The target is a RelE/StbE replicon stabilization toxin, from a family found in bacterial toxin-antitoxin systems. The site is mostly helical, with some strand and loop at its edges, and it mixes charged side chains with hydrophobic ones.

Target sequence: MATYTIDFKASVEKDLRKVPKDRLPVILEKIEELAEVPLPSDSKKLSGAEHLYRVRVGDYRIIYEVVNKTNTVTIFYVRNRRSAYRGL

The binder is a nanobody, which starts as: QLQLVESGGGLVQAGGSLRLSCTASGRTNGMGWFRQGPGKEREFVALISRRGTVTYYADSVKGRFTISRDNAKNTLYLQMNSLKSEDTAVYYCAAFIRYRGSDTATDYWGKGTRVTVSS

Folding the sequences together gives this model.
Amino acid sequence: MATYTIDFKASVEKDLRKVPKDRLPVILEKIEELAEVPLPSDSKKLSGAEHLYRVRVGDYRIIYEVVNKTNTVTIFYVRNRRSAYRGL
Amino acid sequence: QLQLVESGGGLVQAGGSLRLSCTASGRTNGMGWFRQGPGKEREFVALISRRGTVTYYADSVKGRFTISRDNAKNTLYLQMNSLKSEDTAVYYCAAFIRYRGSDTATDYWGKGTRVTVSS
């Protein structure tokens, strides 16, 4: 049974700064849950992007990669649903 | 009803350090620190996830403050280093409980502990 390491891309700090502070605790909790279950039942693979998945928290999407060889979940973006997939 | 009690505030000179503690009366999900300076609105300082593996800091404290928790003691910490006069504020502990797998959480707040940073 593997617990995954959570890594963040540099872009995530900018993304989290835009999130209302009353939403951040639930978003961070969801990110932590990915270390235990990287592909929960509500995750979806993004068809236009190799190895990217997303999960939902309210109006937000967490876009991430799962690398089983290194037991790593890398968070790429945390975005409002209106702009979640821009540049992908 | 969840109770949160902060401690560790006090008077410290600029460049100094303080460690704040917050003891919760029960288990929580995420926890965090907020602060309210004189004449200012309450502002975010730091958040930590339930298990402590995910943290997030306000830009103004990143690199100087460290949030941590000890779940065996239901206690949240804020290690504050390289303190500046602008860090003067009442610091509030916050805890969040997410019921029944909800997408939202109920927030609980302590009464605060005062930190004064003199130059």

All structures here come from a model, and every effect on binding is predicted from them, not measured. Residues are numbered sequentially along each chain, not by an antibody scheme.

At the start, binder residues 49 to 53 gather around the target's E32, hydrogen bonding to it largely through their backbone. The binder's L47, V54 and Y56 cover a hydrophobic patch that includes target F8, L16, L24 and L28. Each trial changes the best design so far, called the reference.

Trial 1 makes two swaps, T53→R and F96→Y, and predicted affinity rises. Binder position 53 keeps its backbone hydrogen bond to target E32, but its side chain now rests against that glutamate instead of hydrogen bonding to it. Tyrosine sits on target P25 as phenylalanine did. Positive charge may suit the acidic surroundings, though neither swap can be credited alone. Both enter the reference.

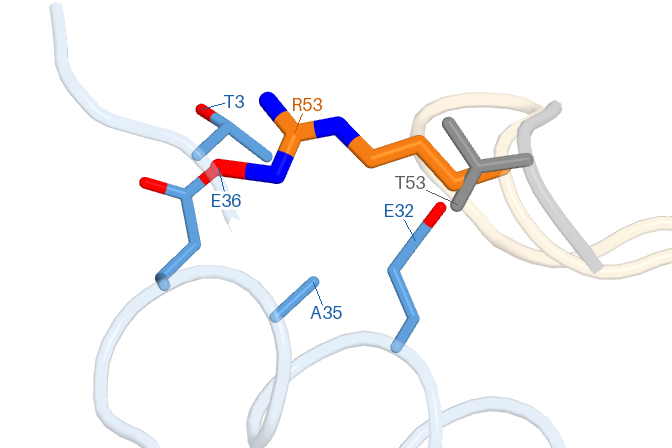
T53→R near target E32, A35 and E36, with the old side chain gray, the new one orange and target residues blue. Each close-up shows one of several predicted models, with close polar atoms joined by dashes; the text goes by what most predictions agree on, which may be fewer bonds.

Trial 2 pairs R51→S with R53→I, and the design is predicted to bind far worse. Serine adds a hydrogen bond to target E32 but gives up the salt bridge to E36. Binder positions 52 and 53 also lose their backbone bonds to E32, which suggests that the pair disturbs the loop's fit.

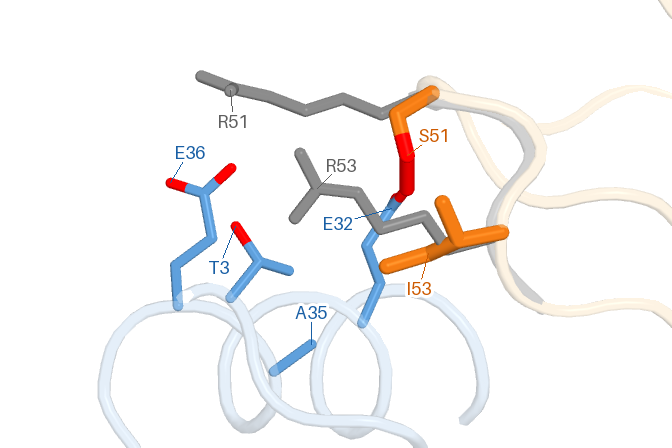
R53→I and R51→S beside target T3, E32, A35 and E36.

In trial 3, Y56→W and R98→Y are expected to hurt badly. Tryptophan keeps target L16 but trades the hydrophobic L24 for the charged E13. Tyrosine at 98 still touches target V26, but cannot replace the salt bridge to E33, and binder N29 loses a hydrogen bond to target E29. Either swap could be responsible.

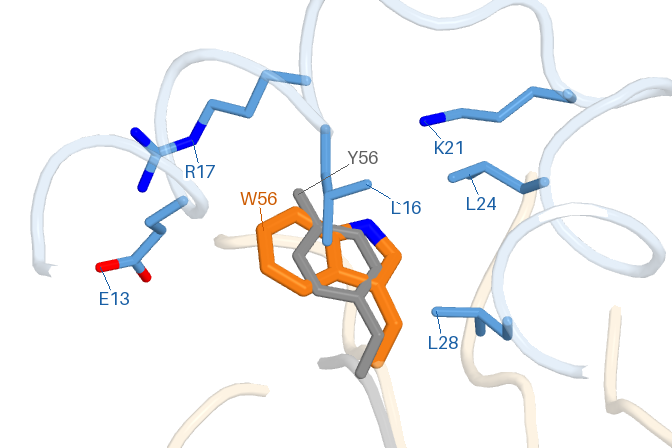
Y56→W among target E13, L16, R17 and L24.

Trial 4 tries R53→L alone, and predicted affinity rises. Leucine does what arginine did, lying against target E32 while its backbone bonds to it, so the contacts do not explain the gain. The position evidently needs no positive charge, despite its acidic neighbors. L53 is carried forward.

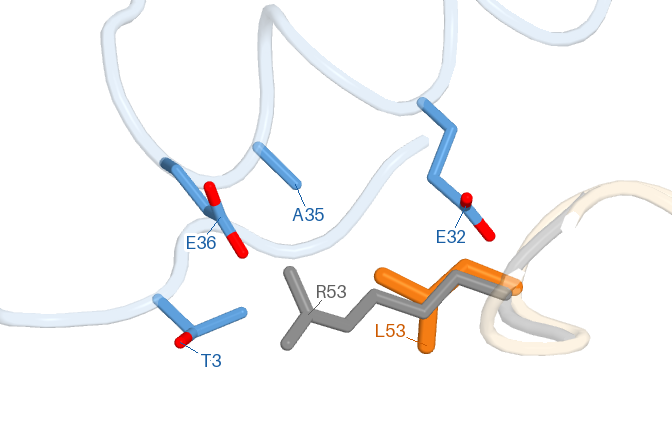
R53→L next to target T3, E32, A35 and E36.

With S49→M and D103→S in trial 5, predicted affinity falls steeply. Methionine spreads onto target P25, L28 and E29 but drops serine's hydrogen bond to E32, while binder R50 lets go of target E29 and binder R98 pairs with it instead. Position 103 loses its hydrogen bonds to target R23 and G58. The wider packing seems a poor exchange for these polar contacts.

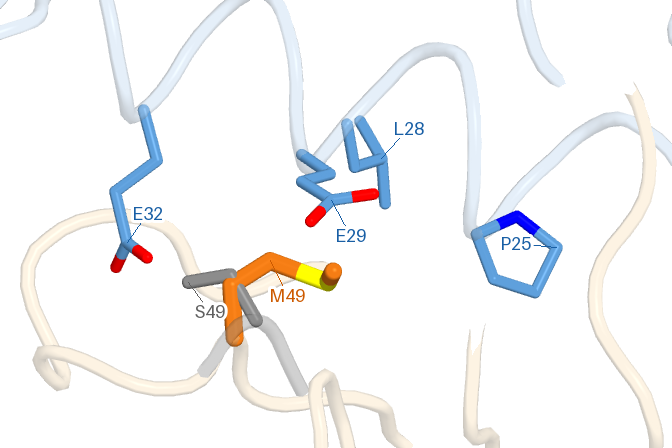
S49→M with target P25, L28, E29 and E32.

Trial 6 makes the single swap D103→Y, which is expected to hurt. The aspartate hydrogen bonds to the backbone of target G58, and its own backbone bonds to target R23. Tyrosine only grazes target V26 and G58. A short carboxylate is well suited to meeting an exposed backbone, and a bulky ring probably cannot settle in the same place.

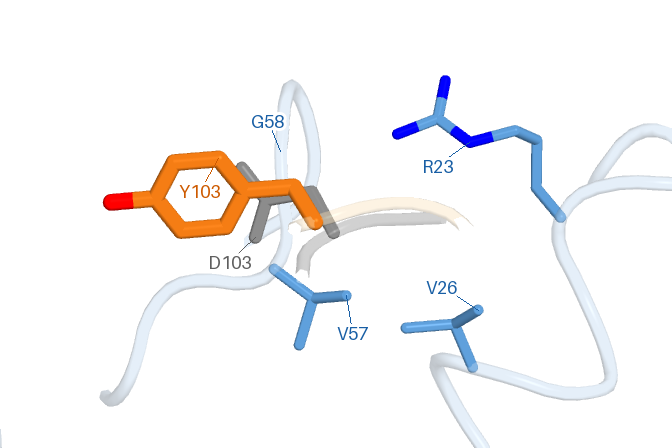
D103→Y near target R23, V26, V57 and G58.

Trial 7 combines S49→H and D103→T, and the result is predicted to bind far worse. The model cannot place this binder reliably, so there are no new contacts to read. Both swaps replace hydrogen-bonding side chains, at target E32 and G58 respectively, and histidine may be too large for serine's spot.

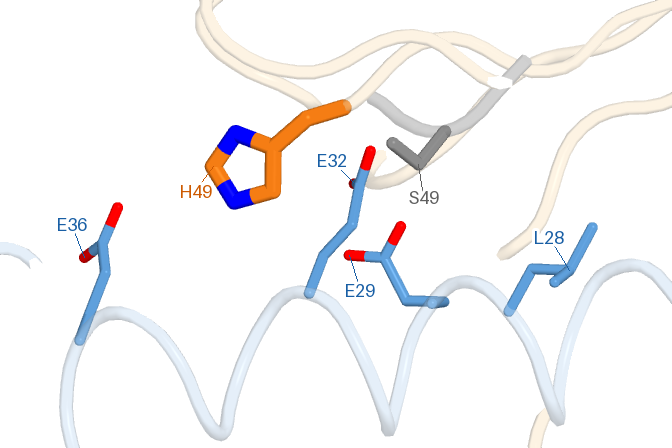
S49→H alongside target L28, E29, E32 and E36.

Trial 8 introduces G52→R and R98→E, and predicted affinity falls. Position 52 keeps its backbone bond to target E32. Reversing the charge at 98 removes the salt bridge to target E33 and puts an acid beside E29, where repulsion is likely. Binder G30 gains a backbone bond to target E29, but binder R50 loses its salt bridge there, and binder D103 loses its hydrogen bonds.

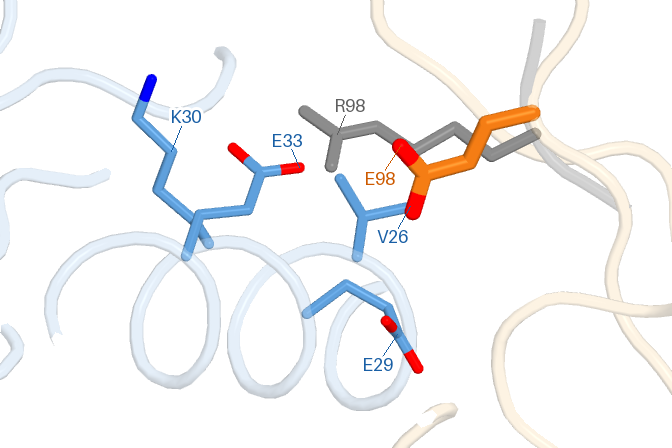
R98→E with target V26, E29, K30 and E33.

The swaps in trial 9, G52→Q and Y96→W, are expected to hurt a great deal. Each keeps its own contact, with target E32 and P25 respectively, and the changes appear elsewhere. Binder F44 leaves target K21, binder L47 leaves target P25, and binder R50 loses its backbone bond to target E29. New contacts from binder R98 and T104 apparently do not compensate. The added bulk may be nudging the surfaces out of register.

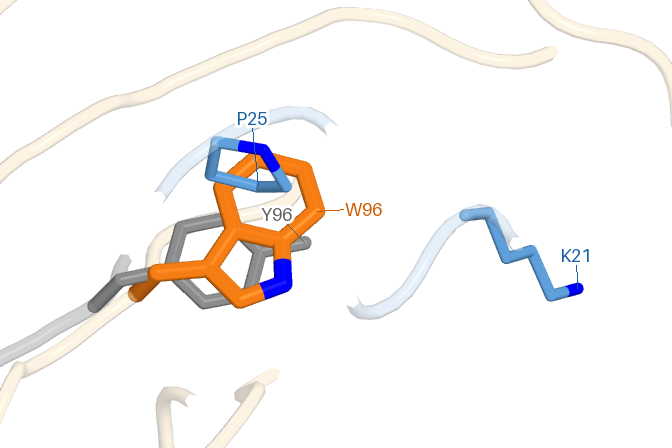
Y96→W beside target K21 and P25.

Trial 10 brings in S49→T and R51→L, and the design is predicted to bind better. Threonine keeps the hydrogen bond to target E32 and, with an extra methyl group, also reaches L28. Leucine preserves the backbone bond to E32 and the packing against target E32 and E36, while binder R50 takes over the salt bridge to E36. The pair plausibly adds hydrophobic contact at little polar cost, and both swaps join the reference.

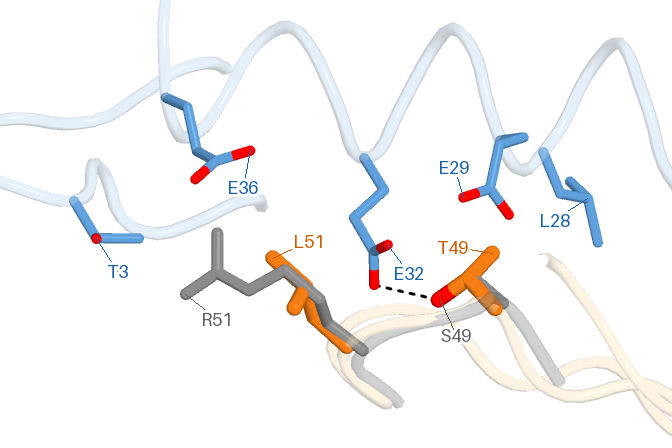
R51→L and S49→T among target L28, E29, E32 and E36.

In trial 11, G52→A and V54→I leave predicted affinity about level. Alanine retains the backbone bond to target E32, and isoleucine adds target I31 to valine's contacts with F8, L28 and E32. Binder N29 also picks up a hydrogen bond to target E29. These small enlargements seem tolerated, but extra contacts bring no clear benefit, and the reference stays as it is.

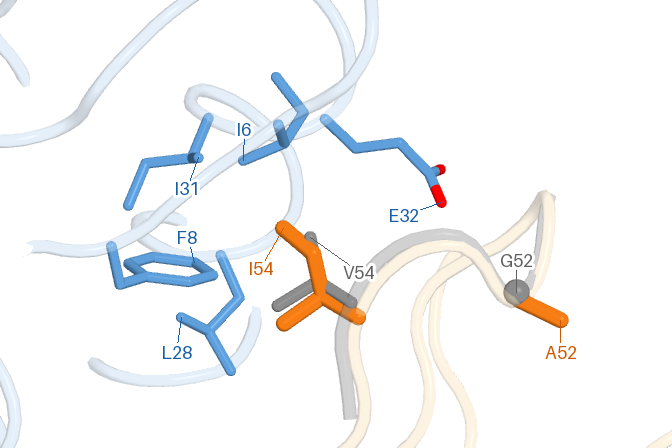
V54→I and G52→A near target F8, L28, I31 and E32.

Trial 12 tests L51→E with Y96→H, and predicted affinity falls. Glutamate still bonds to target E32 through its backbone but no longer touches E36, and binder R50 loses its salt bridge to that residue. Histidine stays on target P25. An acid placed among acids is a likely cause, although the smaller, more polar ring at 96 may contribute.

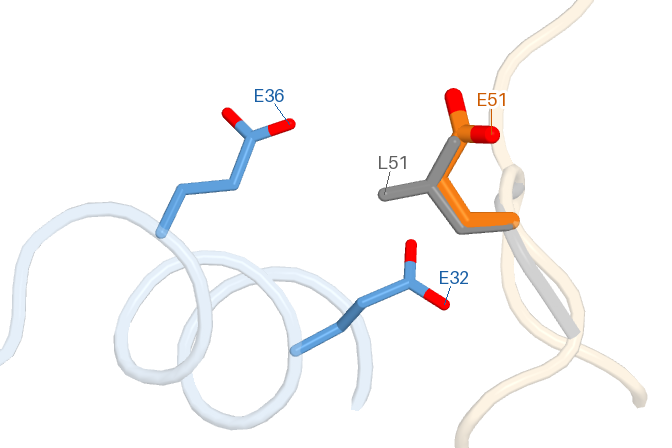
L51→E next to target E32 and E36.

Trial 13, with T49→L and Y56→F, is predicted to bind far worse. Each swap removes a hydroxyl, and position 49 loses its hydrogen bond to target E32. The binder shifts, with the ring at 56 moving from target L16 and L24 to F8 and L28. Binder L53 and V54 reach target T3 and I6, while binder F44 comes off target K21 and binder L47 comes off target L24 and P25. One or both of the original residues may help hold the binder in position.

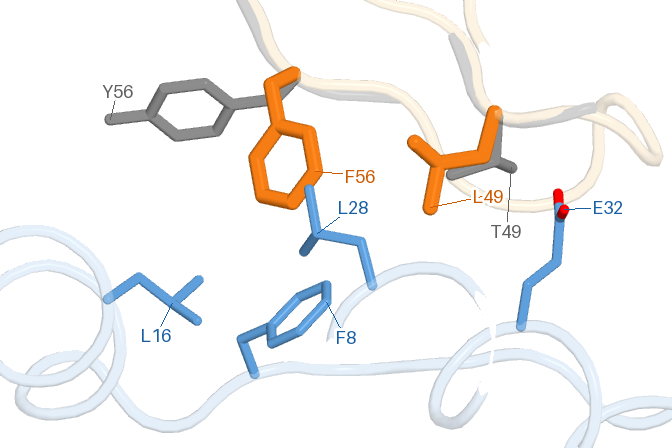
Y56→F and T49→L with target F8, L16, L28 and E32, the old binder laid onto the new pose.

Trial 14 changes only T49→Y, and predicted affinity falls sharply. No dependable binding arrangement emerges. Threonine fits against target L28 and E32, and tyrosine's hydroxyl, at the far end of a large ring, probably cannot do the same job. Limited room would also fit the trials that put methionine, histidine or leucine here.

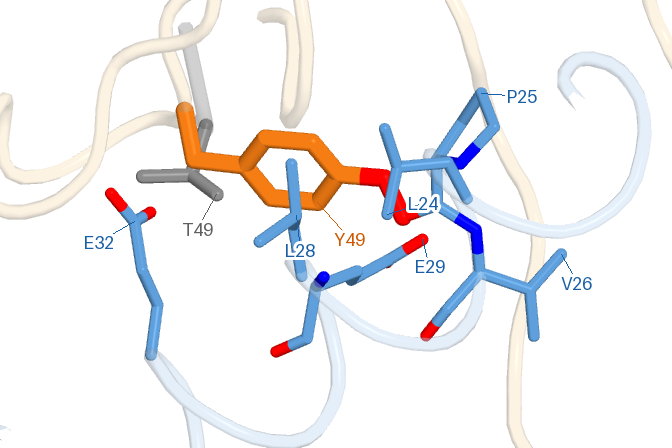
T49→Y among target P25, L28, E29 and E32.

In trial 15, G52→L is expected to hurt severely. Glycine offers a backbone bond to target E32, and with leucine the model finds no convincing placement. A branched side chain may crowd the loop or restrict its shape. Alanine, arginine and glutamine all kept that bond, though only the design with alanine held its predicted affinity.

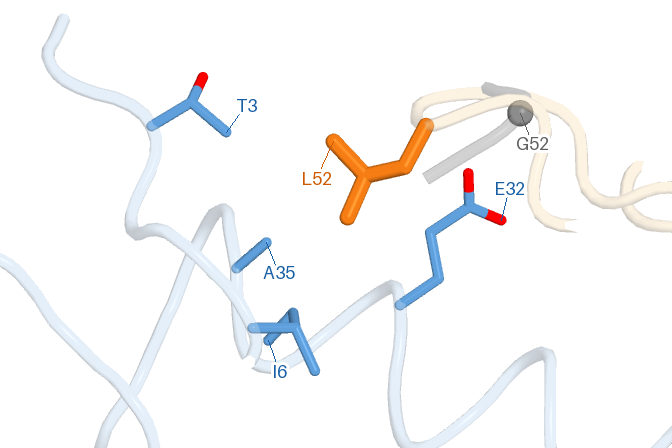
G52→L near target T3, I6, E32 and A35.

Trial 16 makes R50→S, and predicted affinity is essentially unchanged. The salt bridges to target E29 and E36 disappear, but the backbone bonds to E29 and E32 remain. Serine adds its own hydrogen bond to E29, and binder Y56 gains contact with target L28. The backbone may matter more here than the charge, or the new contacts may offset the loss. The reference keeps R50.

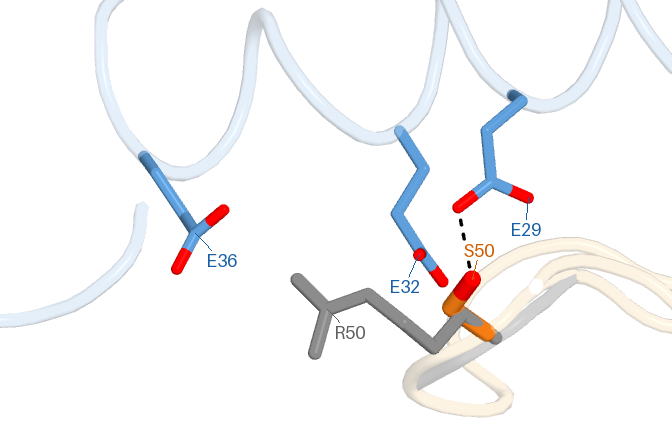
R50→S beside target E29, E32 and E36.

Trial 17 joins V54→H to D103→Y, and the design is predicted to bind far worse. Its placement is too uncertain to yield contacts. D103→Y was already unfavorable alone, in an earlier reference, and the larger drop here suggests that polar histidine is also a poor match for valine's place against target F8 and L28.

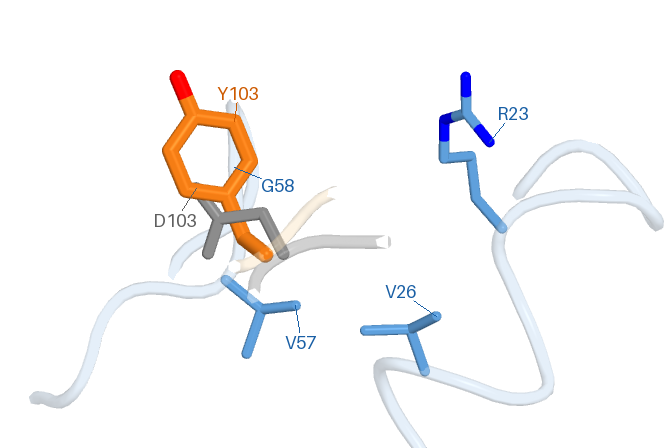
D103→Y with target R23, V26, V57 and G58.

The best design overall is the reference from trial 10. It carries S49→T, R51→L, T53→L and F96→Y, has a confidently modelled interface, and is predicted to bind far better than the start.

Final sequence: QLQLVESGGGLVQAGGSLRLSCTASGRTNGMGWFRQGPGKEREFVALITRLGLVTYYADSVKGRFTISRDNAKNTLYLQMNSLKSEDTAVYYCAAYIRYRGSDTATDYWGKGTRVTVSS

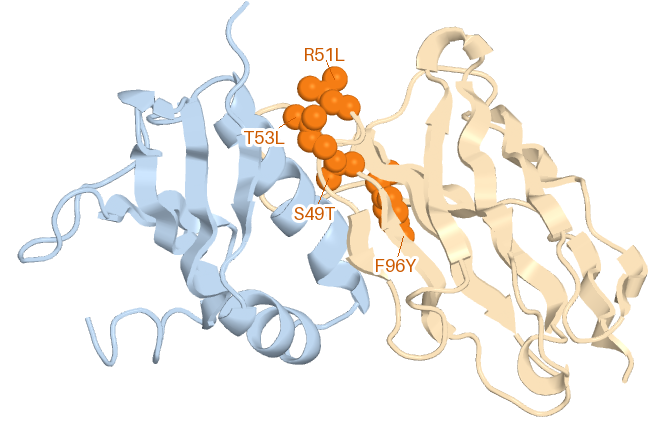
The whole final complex, with the target pale blue, the binder pale orange and the side chains that differ from the start as orange spheres.

Above all, the predictions favor a binder whose backbone at positions 50 to 53 hydrogen bonds to target E32. That loop does best with a small hydroxyl side chain at 49, threonine in the best design, and glycine or perhaps alanine at 52. Leucine suits 53 and, alongside T49, position 51. An acidic surface does not demand arginine everywhere, since even position 50 does about as well with serine.

Around the loop, the favored designs cover the target's hydrophobic patch with L47, valine or isoleucine at 54, and Y56. They rest F44 on target K21 and Y96 on target P25, pair R98 with target E33, and keep D103 bonded to target R23 and G58. The clearest things to avoid are bulk at binder positions 49 and 52 and tyrosine at 103. Acids at 51 or 98, tryptophan at 56 or 96, and histidine at 54 also look unfavorable, though each was tried only together with another swap.